Interviewer: What surface of the target does this nanobody cover?

Designer: It covers a largely hydrophobic helical patch on the Holliday junction resolvase RecU, bordered by charged residues. Structures and outcomes alike are computer predictions here, with nothing measured.

Interviewer: Both chains are numbered sequentially, without an antibody scheme.

The target is: MSNKSAGTQFEREFAARLAAEGFWVHRFQDNKNGQPCDVIAARNGEAYLFDCKDCKTDTFSLRRVEENQFNAMRLFDTTGNRRGMFAIRYPDQKIYLVDYEIVKIIRNNGKSSIPRHLIGMYGRTLEDWLDDLAVMGDKKNNGCRDWI

The starting binder is: QVQLVESGGGLVQAGGSLRLSCAASGRTSGLKFIGWYRQAPGKQRELVAAILIGELLYYGDFVKGRFTISRGNAKNTVYLQMNSLSVEDTAVYYCAASSDNRLLLRASPGLRDVYWGQGTQVTVSS

How do they meet?

Designer: In the binder's CDR2 loop, I53, L56 and Y58 together cover target I105, I106, N109, M121 and Y122. In CDR3, L104 rests on target I105, R102 lies against the like-charged target R124, and R106 forms a salt bridge with target D77.

Interviewer: What does the binder mutation L103E do?

Designer: It is predicted to be neutral, so the start remains the running best. The leucine has no steady contact, and the glutamate only grazes target R83 in a shifted pose.

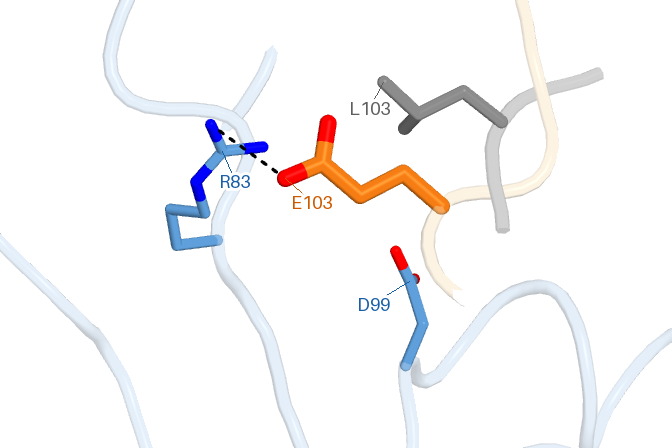
L103E is shown near target R83 and D99, with the old side chain gray, the new one orange and target residues blue. These views use one predicted model apiece and draw its polar contacts as dashes; the description keeps to bonds found in a majority of the models.

Interviewer: And L104P, L105F and D113Y together?

Designer: Predicted affinity is higher, and this becomes the running best. The pose shifts, and position 104 moves from target I105 to W147. Where L105 only skims target R83 and E101, F105 lies against R83, D146, W147 and I148, with a backbone hydrogen bond to D146. Y113, like the aspartate, has no lasting contact. The added packing plausibly helps, though no mutation is isolated.

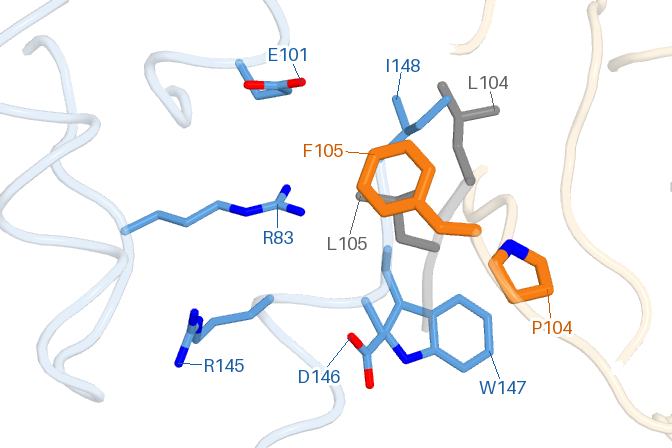
L105F and L104P appear with target R83, E101 and R145 through I148, the old binder laid onto the new pose.

Interviewer: How about I53L, R102Q and L111I?

Designer: The variant scores level with the running best and is set aside. In a different pose, L53 still covers target M121 and Y122 but lacks the backbone hydrogen bond. Q102 exchanges packing on target W147 for hydrogen bonds to the L97 and Y122 backbones, and position 111 loses its faint touch on W147. Gains and losses may cancel.

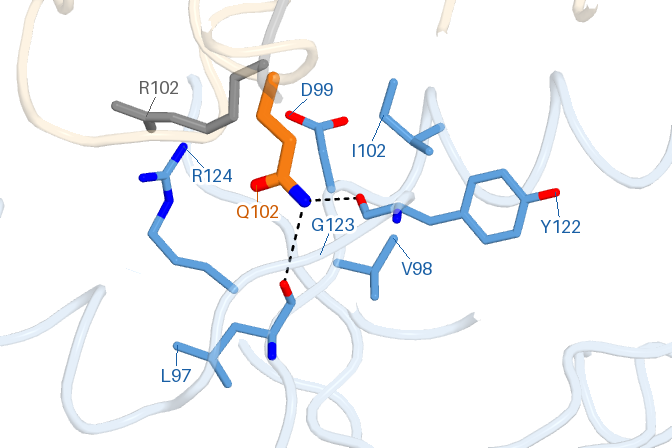
R102Q appears with target L97, V98, D99, I102 and Y122 through R124, the old binder laid onto the new pose.

Interviewer: What happens with L56K, R102L and P104Y?

Designer: This is a far poorer predicted binder, and it is dropped. In the running best, L56 sits against target I106 and N109, while R102 and P104 meet W147. The variant cannot be placed reliably, so a penalty for putting lysine's charge against I106 is only an inference.

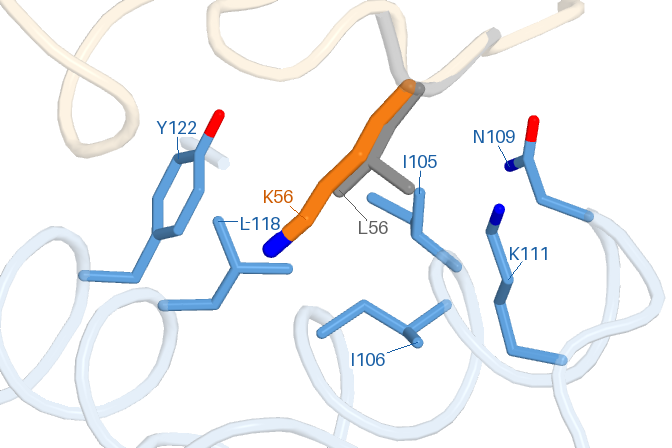
L56K is drawn among target I105, I106, N109, K111, L118 and Y122, the variant laid onto the earlier pose.

Interviewer: And F105I alone?

Designer: Predicted affinity hardly moves, so F105 stays. Isoleucine loses target R83 but keeps the backbone hydrogen bond and the packing along D146, W147 and I148, while binder R106 gains a salt bridge to D146. An aromatic ring seems unnecessary here.

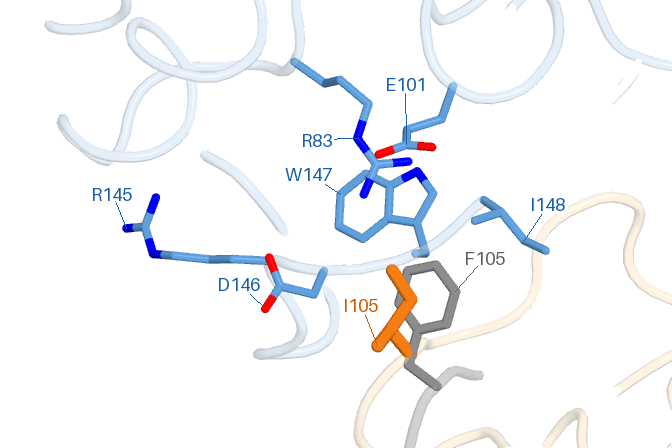
F105I is shown with target R83, E101 and R145 through I148.

Interviewer: What about N101V?

Designer: It is predicted to be beneficial and is carried forward. Asparagine hydrogen-bonds to the backbone of target M121, whereas valine rests against Y122. The pose shifts, and binder L56 gains target I105 and Y122, although I53 loses its backbone hydrogen bond and R102 and L103 leave target W147 and I148. A nonpolar side chain probably suits the tyrosine ring better than an amide does.

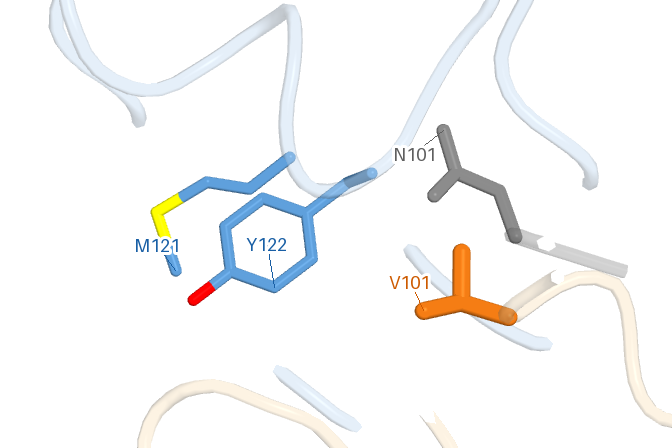
N101V appears beside target M121 and Y122, the old binder laid onto the new pose.

Interviewer: How do L52N, L103V and R106K fare?

Designer: They score far below the running best and are discarded. Beforehand, L52 covers target I105, L103 covers I102, and R106 just reaches G80. No dependable pose emerges afterward. Replacing leucines with a polar residue and a shorter one may strip cover from those isoleucines.

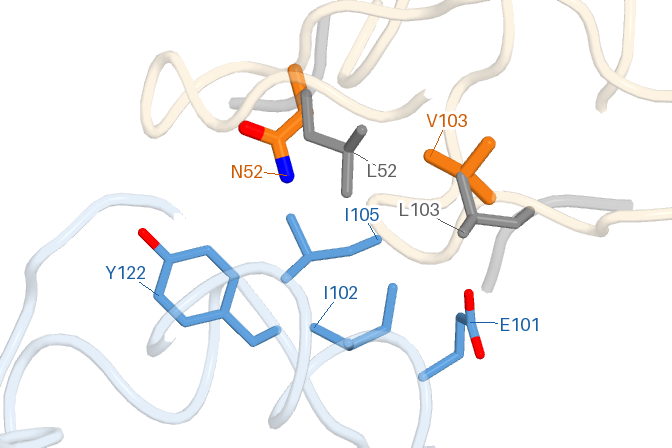
L103V and L52N appear with target E101, I102, I105 and Y122, the variant laid onto the earlier pose.

Interviewer: And K32F, I53V and L56N?

Designer: That combination is predicted to be strongly deleterious, so the running best stands. K32 only brushes target G120 and M121, but I53 lies on M121 and Y122, and L56 nestles among I105, I106, N109 and Y122. The variant's placement is uncertain. Lost hydrophobic packing in CDR2 is a reasonable guess, though K32F could contribute.

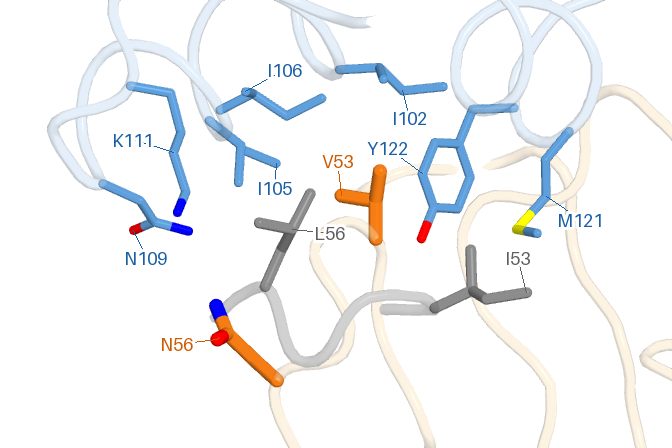
I53V and L56N are shown with target I102, I105, I106, N109, K111, M121 and Y122.

Interviewer: What do L57V, P104L and R112Q give?

Designer: A better predicted binder, which becomes the running best. V57 keeps the backbone hydrogen bond to target N109. Positions 104 and 112, previously without steady contacts, now lightly touch the target, L104 at I102 and I105 and Q112 at W147. The benefit may lie elsewhere in the shifted pose: binder I53 regains its hydrogen bond to Y122, L56 reaches target K111, and R102 forms a salt bridge with target D132.

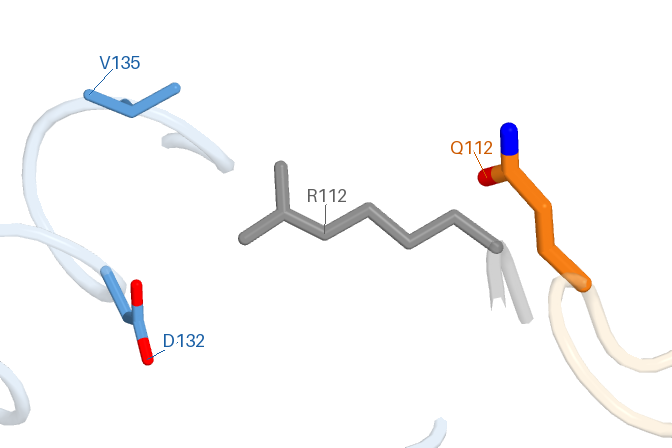
R112Q is drawn with target D132 and V135.

Interviewer: What about V57L, L111N and Y113N?

Designer: They are predicted to be neutral and are not kept. The backbone bond at 57 persists, position 111 gives up slight contact with target D146 and W147, and position 113 begins to graze K139. Such marginal contacts apparently matter little.

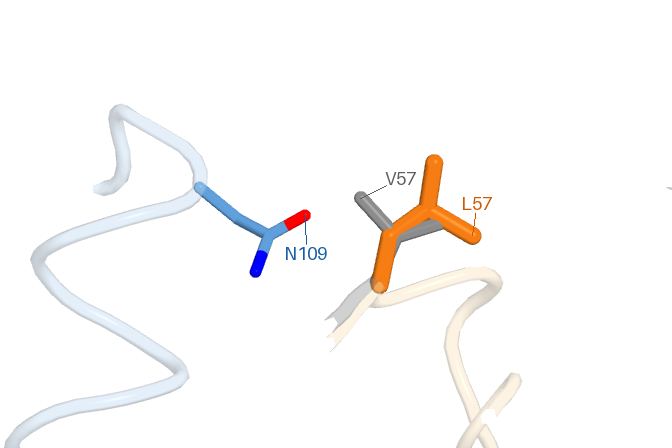
V57L is shown beside target N109.

Interviewer: And A107G, Q112R and V114L?

Designer: Predicted affinity is about the same, leaving the running best in place. Positions 107 and 114 have no consistent contact before or after, and 112 merely trades a light touch on target W147 for one on I148.

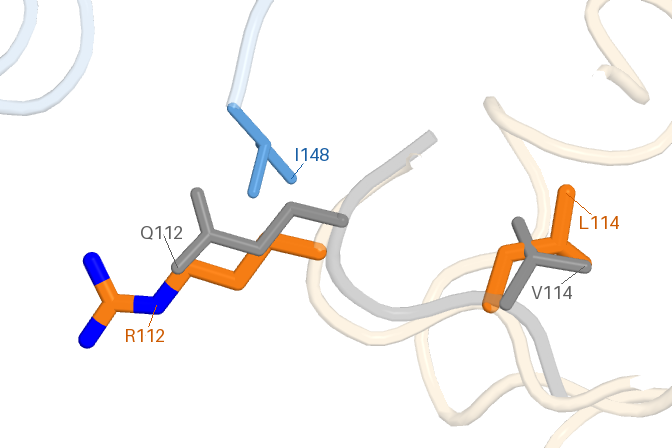
Q112R and V114L are shown with target I148.

Interviewer: How do V101I, L104Y and F105Y compare?

Designer: Predicted affinity is lower, and the variant is dropped. I101 covers target I102 and Y122 as valine does, but Y104 loses the leucine's light contacts. F105, which by now rests on target E101 and I105, gives way to a tyrosine that only skims E101 and W147. Binder I53 also loses its hold on Y122, and R102 its salt bridge. The larger, more polar tyrosines may seat the loop less well.

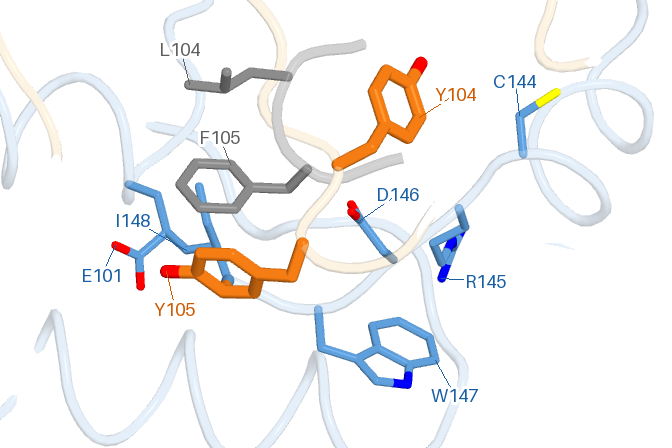
F105Y and L104Y appear with target E101 and C144 through I148, the old binder laid onto the new pose.

Interviewer: What of L52I, V57L and V101I?

Designer: This variant roughly ties the running best, which stays. Position 52 still meets target I105, 57 still bonds to N109, and 101 still covers I102 and Y122. These aliphatic swaps seem tolerated, which points toward the tyrosines in the previous variant.

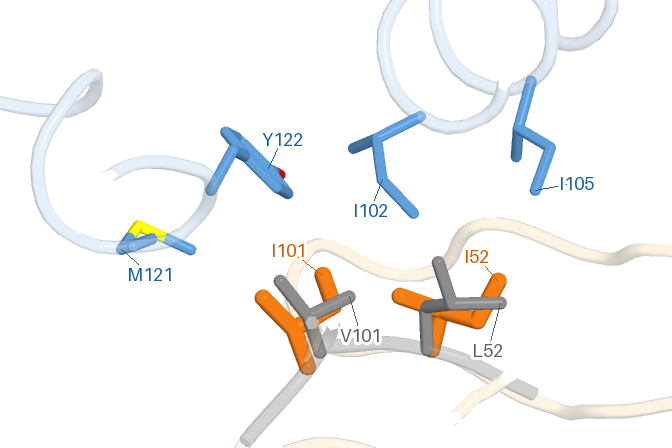
V101I and L52I are drawn with target I102, I105, M121 and Y122.

Interviewer: And Y58F, R102L and F105Y?

Designer: Predicted affinity falls sharply, and none is kept. In the running best, Y58 and F105 both lie on target I105, while R102 leans on R124 and pairs with D132. The variant has no trustworthy pose. Leucine cannot form that salt bridge, but removing a hydroxyl at 58 or adding one at 105 may also matter.

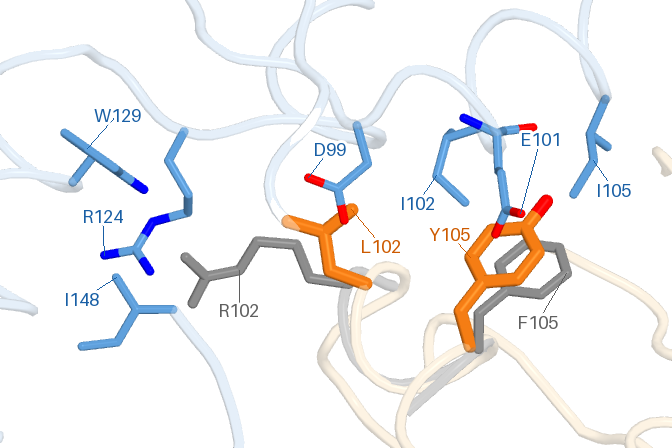
R102L and F105Y appear with target D99, E101, I102, I105, R124, W129 and I148, the variant laid onto the earlier pose.

Interviewer: What does V57L do by itself?

Designer: It is predicted to be neutral, and V57 stays. Either residue bonds to target N109 through its backbone, which probably explains the indifference.

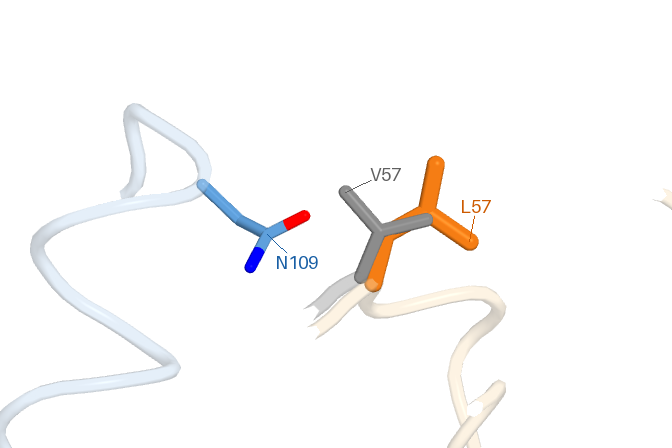
V57L is drawn next to target N109.

Interviewer: Which design comes out best overall?

Designer: The one carrying L57V, N101V, L105F, R112Q and D113Y, with position 104 back at leucine. It is a far better predicted binder than the start, and its modelled interface is moderately confident.

Its sequence is: QVQLVESGGGLVQAGGSLRLSCAASGRTSGLKFIGWYRQAPGKQRELVAAILIGELVYYGDFVKGRFTISRGNAKNTVYLQMNSLSVEDTAVYYCAASSDVRLLFRASPGLQYVYWGQGTQVTVSS

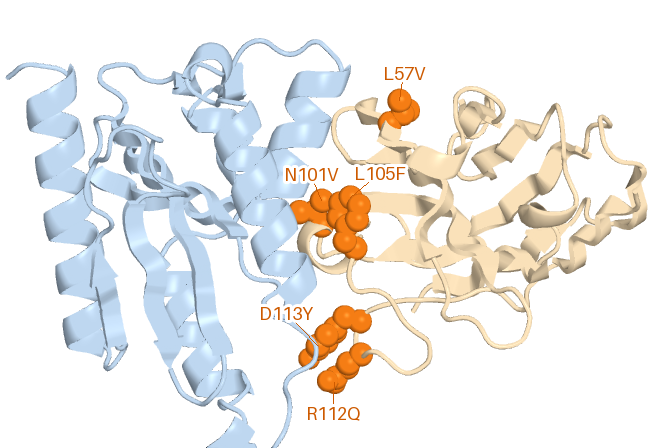
The final complex shows the target in pale blue and the binder in pale orange, with side chains that differ from the start as orange spheres.

Interviewer: So what does this target want from a binder?

Designer: The predictions favor hydrophobic cover over target I102, I105, I106, M121 and Y122, supplied by binder L52, I53, L56, Y58, V101 and F105. The clearest evidence is at 101, where valine alone improves on asparagine. Isoleucine appears acceptable at 52 and 101, and at 105 in an earlier pose. Position 57 bonds through its backbone and takes valine or leucine. At the rim, binder R102 and R106 pair with target D132 and D99.

The predictions disfavor polar or charged residues at 52 and 56, leucine at 102, and tyrosine at 104 or 105, although each of those warnings comes from variants with several mutations.